Engineer: The target is a DUF3243 domain-containing protein from Clostridia: MDIRTFDQWIDTLSTALDTAEKIGLSHAQIENSAKVFGDYLAANVVPDAPENKVLKALWEHGSEQERQSLASMMVKMVRSYKKNKVL

The starting design is a 72-residue minibinder: SRRERIIKAIIGVALLLALGGDDHLEEILRKAGLSPDSPEFKRIVSAHAKNGMAAAIETAVQIADEIYAREN

In silico complex, binder last:
């Protein structure tokens, strides 16, 4: 599963975001959850793909504020890509 | 709350799928706040064992929909 299309990756994350908003989680709660899991995954998962190696390295070298910003940018990217794909 | 725990689980499992960390599934569910004895935890783990991580996410989303329907 470490070789997935970018579209499938986006669809998976978009489904997670849509479900969270439907149930009433705020953007801050979603981003905080992503940060908690990002901290665990960066420490414990060995990336096999170049894009995952870049994400891990960025996370590990980031301050707490930079990690929060990265999570926020990922959420924005997933939502933006979904809007463009619907066309 | 139960809603919050399930959504955290969906987020965590989606990240596992994206990063290829299948053997971390149970730890992610525990970090989301799901007890290993809970029906939610068992359903997600069983779905993964039978049909892989994509099935685990689909199952977690289904559980979230069930909770939403019962509480609204």
């Amino acid at each position: 599963m470490d070789i997935r299309t970018f579209d499938q990756w986006i669809d998976t994350l978009s489904t997670a975001l849509d479900t969270a908003e439907k149930i009433g989680l705020s953007h801050a709660q979603i981003e905080n959850s992503a940060k908690v899991f990002g901290d665990y995954l960066a420490a414990n998962v060995v990336p096999d793909a170049p894009e995952n190696k870049v994400l891990k390295a960025l996370w590990e070298h980031g301050s707490e504020q930079e990690r929060q910003s990265l999570a926020s940018m990922m959420v924005k990217m997933v939502r933006s890509y979904k809007k463009n794909k619907v066309l | 709350s139960r809603r919050e725990r399930i959504i955290k689980a969906i987020i965590g499992v989606a990240l596992l799928l994206a990063l290829g960390g299948d053997d971390h599934l149970e730890e992610i569910l525990r970090k989301a706040g799901l007890s290993p004895d809970s029906p939610e935890f068992k359903r997600i783990v069983s779905a993964h064992a039978k049909n892989g991580m994509a099935a685990a996410i689909e199952t977690a989303v289904q559980i979230a929909d069930e909770i939403y329907a019962r509480e609204n």

How does it sit?

Analyst: All structures and outcomes here are predictions and may not reflect real binding. Binder helix 1 lies along a largely hydrophobic surface that includes target Trp9, Ala16, Ile23, Phe37 and Leu41. Binder His24 and helix 2 gather around target Tyr40, while Asp65 in binder helix 4 forms a salt bridge with target Lys22.

Engineer: Binder Ala18, in helix 1, touches target Trp9 and hydrogen-bonds through its backbone to target Asn52. What verdict would you give A18V?

Analyst: Favourable; predicted binding goes up, and this becomes the incumbent. Valine keeps both interactions and adds target Thr12 and Leu13, probably filling space that alanine leaves empty.

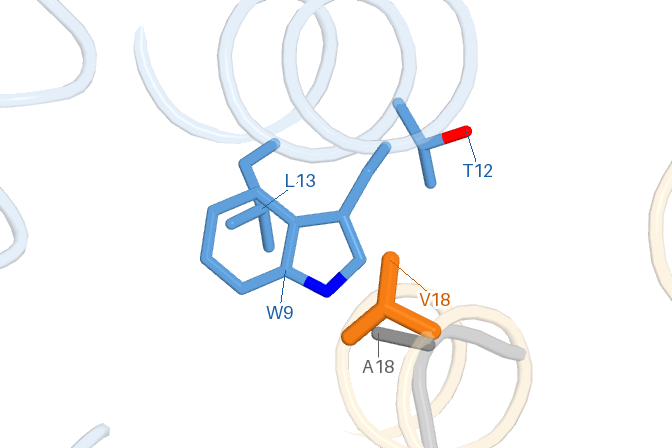
A18V beside target Trp9, Thr12 and Leu13, with the old side chain gray, the new one orange and target residues blue. Dashes in these pictures mark polar contacts in a single prediction; the description keeps to bonds found in a majority of the models.

Engineer: Binder Ala14, also in helix 1, grazes target Thr12, Leu13 and Ala16. How would A14E change the interaction?

Analyst: It is predicted to weaken it, so alanine stays. Glutamate rests against target Thr12 and Ala16, but binder Val18 loses target Leu13. The likely cost is burying a charge with no partner to balance it.

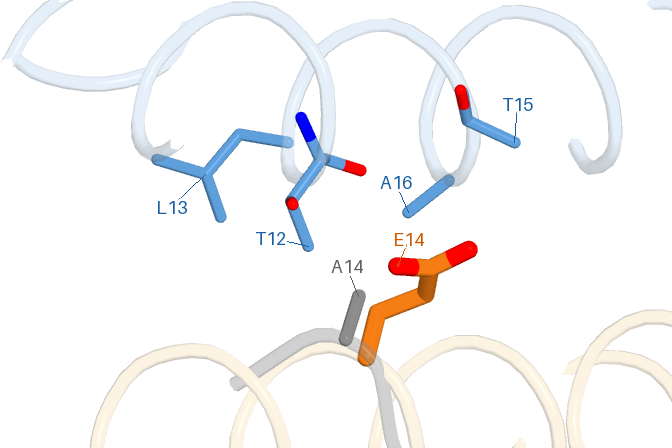
A14E with target Thr12, Leu13, Thr15 and Ala16.

Engineer: Binder Val61, in helix 4, just reaches target Thr15 and Thr19. With V61L, does the binder become less sticky?

Analyst: No, it is modelled as about equally sticky, and the incumbent stands. Leucine meets both threonines more fully, but binder Ile10 loses target Thr19, so the changes may cancel.

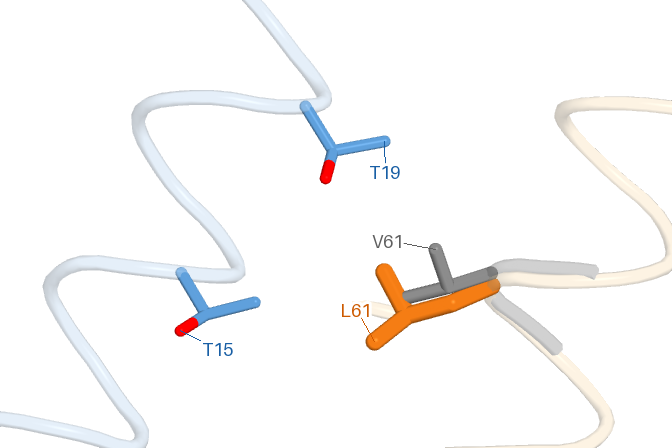
V61L beside target Thr15 and Thr19.

Engineer: In binder helix 1, Arg3 touches target Ile23, Ile11 sits against target Ile30 and Phe37, and Gly12 skims that same ring. R3V/I11V/G12Y: good idea or bad idea?

Analyst: Bad idea; predicted binding drops sharply, and none is kept. No reliable pose emerges. Shortening Ile11 could loosen the packing and tyrosine could crowd it, but their effects cannot be separated from each other or from R3V.

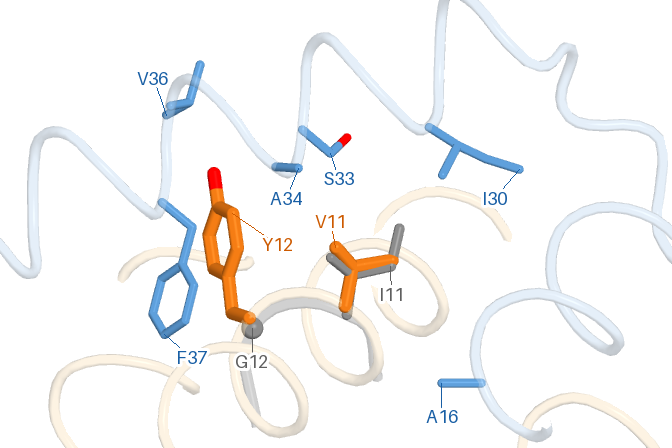
I11V/G12Y near target Ile30, Ser33, Ala34 and Phe37.

Engineer: What is your verdict on I11H alone, replacing that isoleucine against target Ile30 and Phe37?

Analyst: Strongly unfavourable; computed binding falls a long way, so isoleucine stays. The binder cannot be placed with confidence. A polar, flat imidazole probably suits this greasy patch poorly.

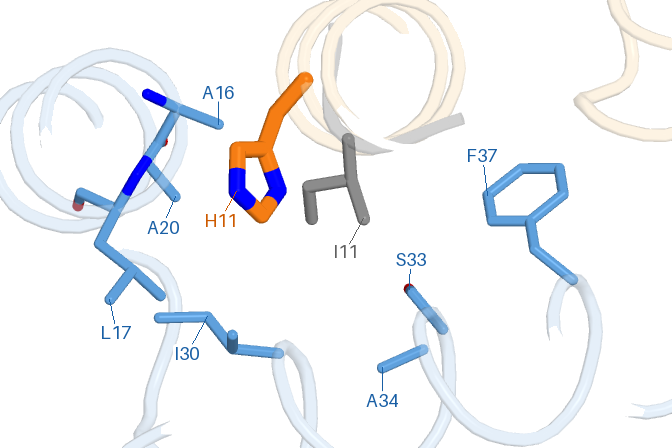
I11H laid onto the earlier design's pose, among target Ala20, Ile30, Ala34 and Phe37.

Engineer: Binder Ile7, in helix 1, contacts target Thr19, Ala20, Ile23 and Leu25. What would I7G do to the interaction?

Analyst: It is predicted to strengthen it greatly, and I7G joins A18V in the incumbent. Glycine itself hardly touches the target. Binder Ile6, Ile11 and Lys31 gain target Ile23, Ala20 and Phe37 respectively, although binder Arg3 slips from target Ile23, and binder Leu15 and Leu16 lose target Leu41. Glycine usually destabilizes helices, but removing bulk here may let the whole helix seat better.

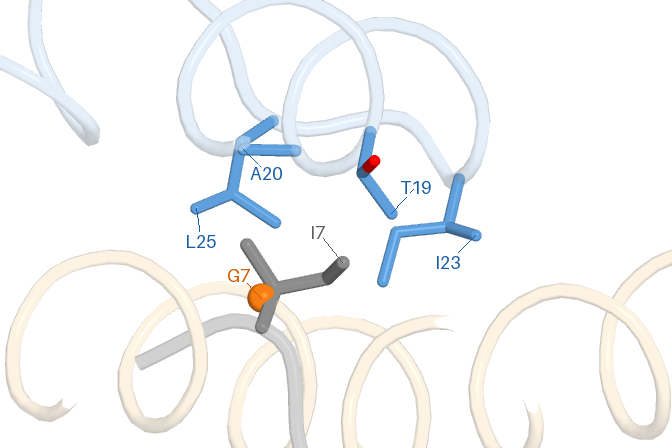
I7G facing target Thr19, Ala20, Ile23 and Leu25.

Engineer: Binder Asp22 sits in a loop with no lasting target contact. Does D22F make the binder less sticky?

Analyst: No, expected stickiness is about the same, and aspartate stays. Phenylalanine finds no consistent partner either, so its hydrophobic surface apparently goes unused.

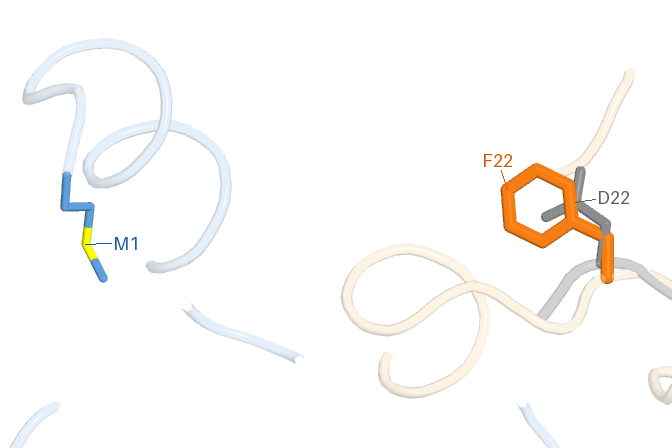
D22F with target Met1.

Engineer: Binder Leu15, in helix 1, leans on target Phe37. Is L15F a good idea or a bad one?

Analyst: Neither, really. Predicted binding holds steady, and leucine stays. The ring trades target Phe37 for Leu13, Ala34 and Met74. Binder Ile11 and Leu16 gain contacts while binder Lys8, Leu17 and Lys31 lose some, suggesting packing that is merely redistributed.

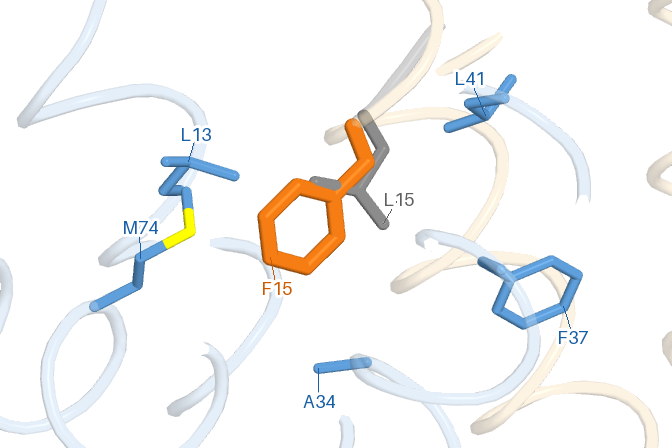
L15F among target Leu13, Ala34, Phe37 and Met74.

Engineer: Binder Tyr68, in helix 4, lies against target Lys22. How would you judge Y68I?

Analyst: Neutral; modelled binding is flat, leaving the incumbent in place. Isoleucine touches target Lys22 and Ile23. The latter regains binder Arg3 but loses binder Ala64, plausibly an even exchange.

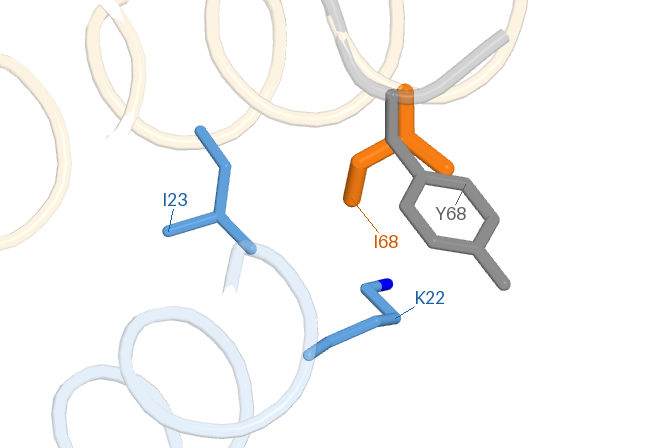
Y68I beside target Lys22 and Ile23.

Engineer: Binder Ile10, in helix 1, rests on target Ala16 and Thr19. How would I10Y affect the interaction?

Analyst: It is expected to weaken it severely, so isoleucine stays. There is no trustworthy pose to inspect, but tyrosine may be too large to fit between the helices.

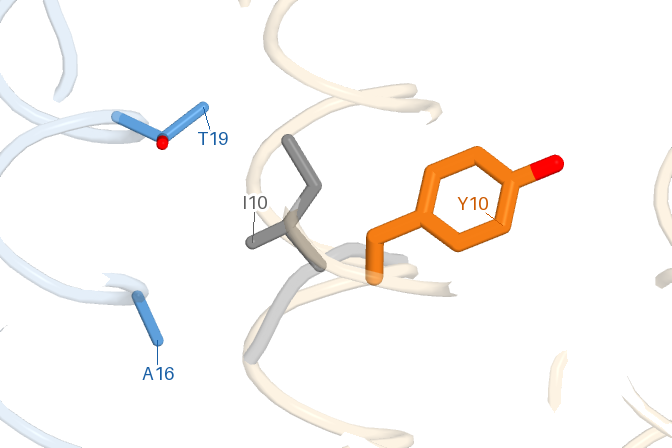
I10Y with target Ala16 and Thr19.

Engineer: Binder Ile6, in helix 1, touches target Ile23, and binder Val18 meets target Trp9, Thr12, Leu13 and Asn52. Binder Ile57, in helix 4, brushes target Thr12. Is I6M/V18M/I57Y less sticky?

Analyst: No, about equally sticky by prediction, and it is not carried forward. Binder Met6 only grazes target Ile23, while Met18 keeps valine's partners. Binder Tyr57 lies against target Thr12 and Ala16 and hydrogen-bonds to their backbone. Among other shifts, binder Glu4 gains a hydrogen bond to target Gln29, and binder Leu17 and Val61 lose contacts. Gains may be masking losses.

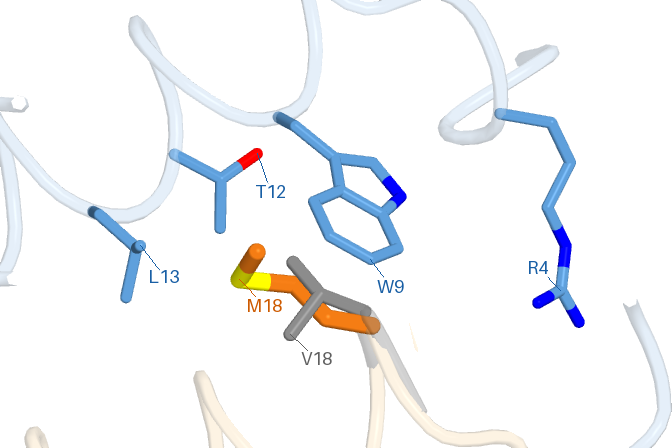
V18M near target Trp9, Thr12 and Leu13.

Engineer: Binder Arg3, early in helix 1, now only skims target Ile23 and Leu25. R3K: good idea or bad?

Analyst: Neither; computed binding holds steady, and arginine stays. Lysine settles against target Ile23, but swapping long, positive side chains at the rim probably matters little.

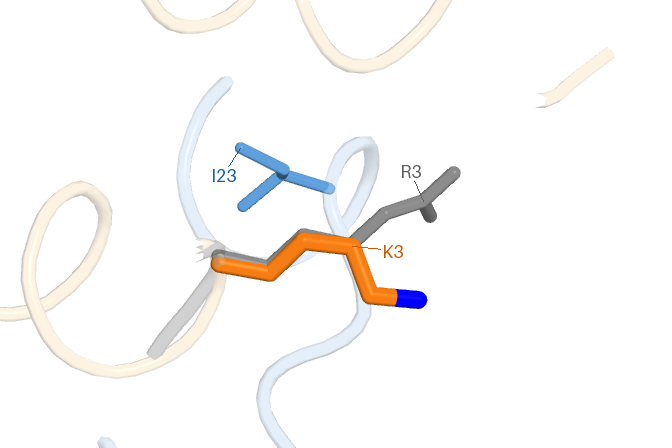
R3K beside target Ile23.

Engineer: Binder Ala32, in helix 2, lightly touches target Phe37. What verdict does A32W get?

Analyst: Very unfavourable; predicted binding drops steeply, so alanine stays. Tryptophan reaches target Val36 and Phe37, and binder Glu4, Leu15 and Leu16 gain contacts. However, binder Lys8, Leu17 and Ile28 lose target Phe37, Thr12 and Leu41 respectively. The indole may wedge the binder out of position, though the contacts alone don't explain so large a drop.

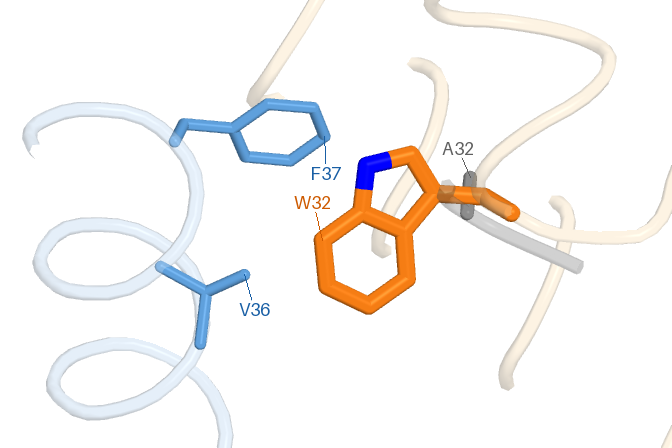
A32W with target Val36 and Phe37.

Engineer: Back at binder Asp22, the loop residue without a steady target partner, how would D22N change the interaction?

Analyst: It likely wouldn't change predicted binding, and the incumbent stands. Asparagine makes no lasting contact either, so the charge here seems unimportant.

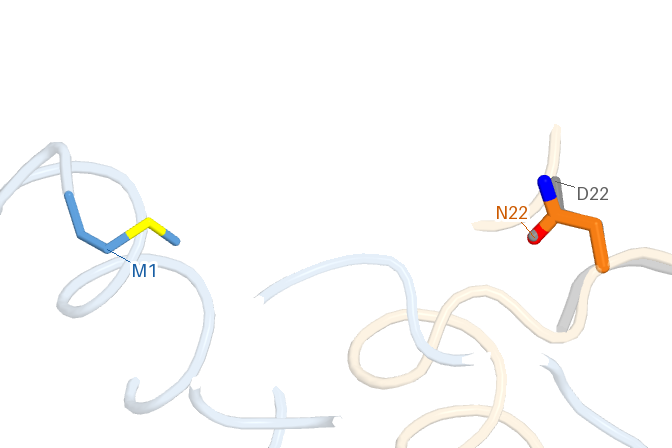
D22N with target Met1.

Engineer: Binder Leu19, in helix 1, contacts target Leu41 and Asn52. Binder Lys31, in helix 2, lies on target Phe37 and Tyr40, and binder Ile57 grazes target Thr12. Does L19A/K31I/I57F make the binder less sticky?

Analyst: No, it is predicted to be stickier and becomes the incumbent. Binder Ala19 just brushes target Val45, Asp48 and Asn52, Ile31 keeps lysine's aromatic partners, and binder Phe57 covers target Thr12, Thr15 and Ala16. Helix 1 also repacks, with binder Leu15 moving from target Phe37 to Ala34 and binder Leu16 regaining target Leu41. The broader ring at 57 or the uncharged side chain at 31 could help, but no substitution can take the credit alone.

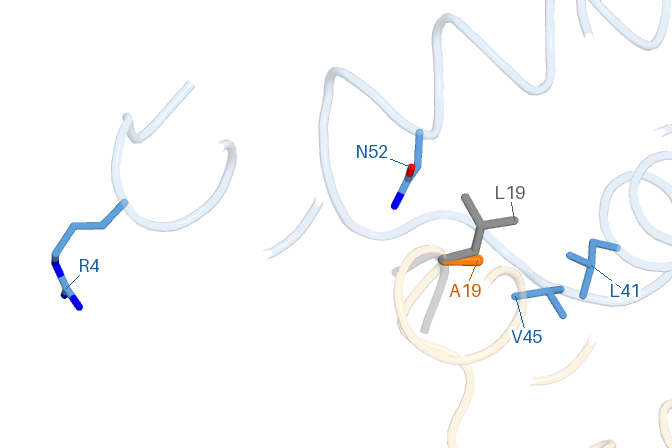
L19A near target Leu41, Val45 and Asn52.

Engineer: In this incumbent, binder Arg3 still just reaches target Ile23 and Leu25. Is R3K a good or bad idea here?

Analyst: Neither, really. Modelled binding holds steady, and arginine stays. Lysine makes the same glancing contacts, consistent with a peripheral role.

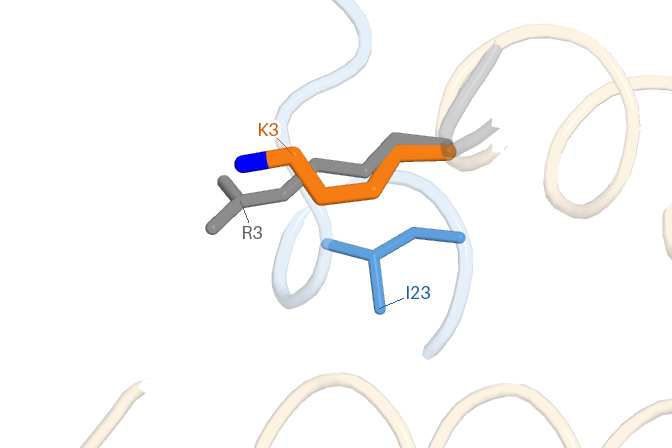
R3K with target Ile23.

Engineer: Which design comes out best overall?

Analyst: The one carrying I7G/A18V/L19A/K31I/I57F, which has a confidently modelled interface and far better predicted binding than the start: SRRERIGKAIIGVALLLVAGGDDHLEEILRIAGLSPDSPEFKRIVSAHAKNGMAAAFETAVQIADEIYAREN

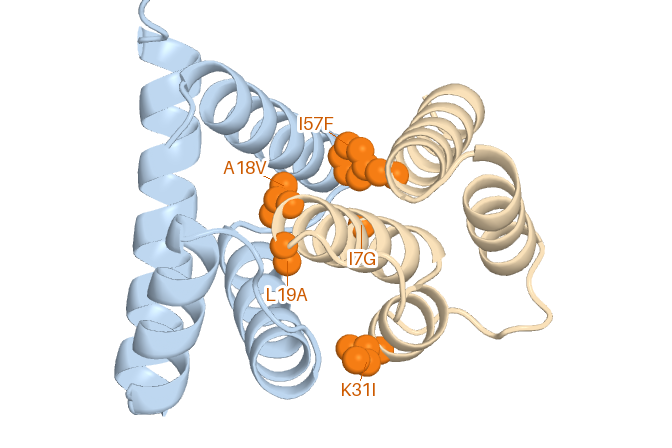
The final complex, with the target pale blue, the binder pale orange and side chains that differ from the start as orange spheres.

Engineer: What does this target want from a binder?

Analyst: The predictions favor a closely fitted, hydrophobic helix 1. That means glycine at binder position 7, isoleucine at 10 against target Ala16 and Thr19, isoleucine at 11 against target Ile30 and Phe37, and valine at 18 beside target Trp9 and Leu13. Binder Ala19, Ile31 and Phe57 are favored as a set. Binder His24 hydrogen-bonds to target Tyr40 and Asn44, and binder Asp65 pairs with target Lys22, though no substitution tests either.

The predictions disfavor large aromatics at binder positions 10 and 32, histidine at 11 and glutamate at 14. The single substitutions at 3, 15, 22, 61 and 68 change little. On this surface, side chains sized to the available space appear to matter more than extra contacts.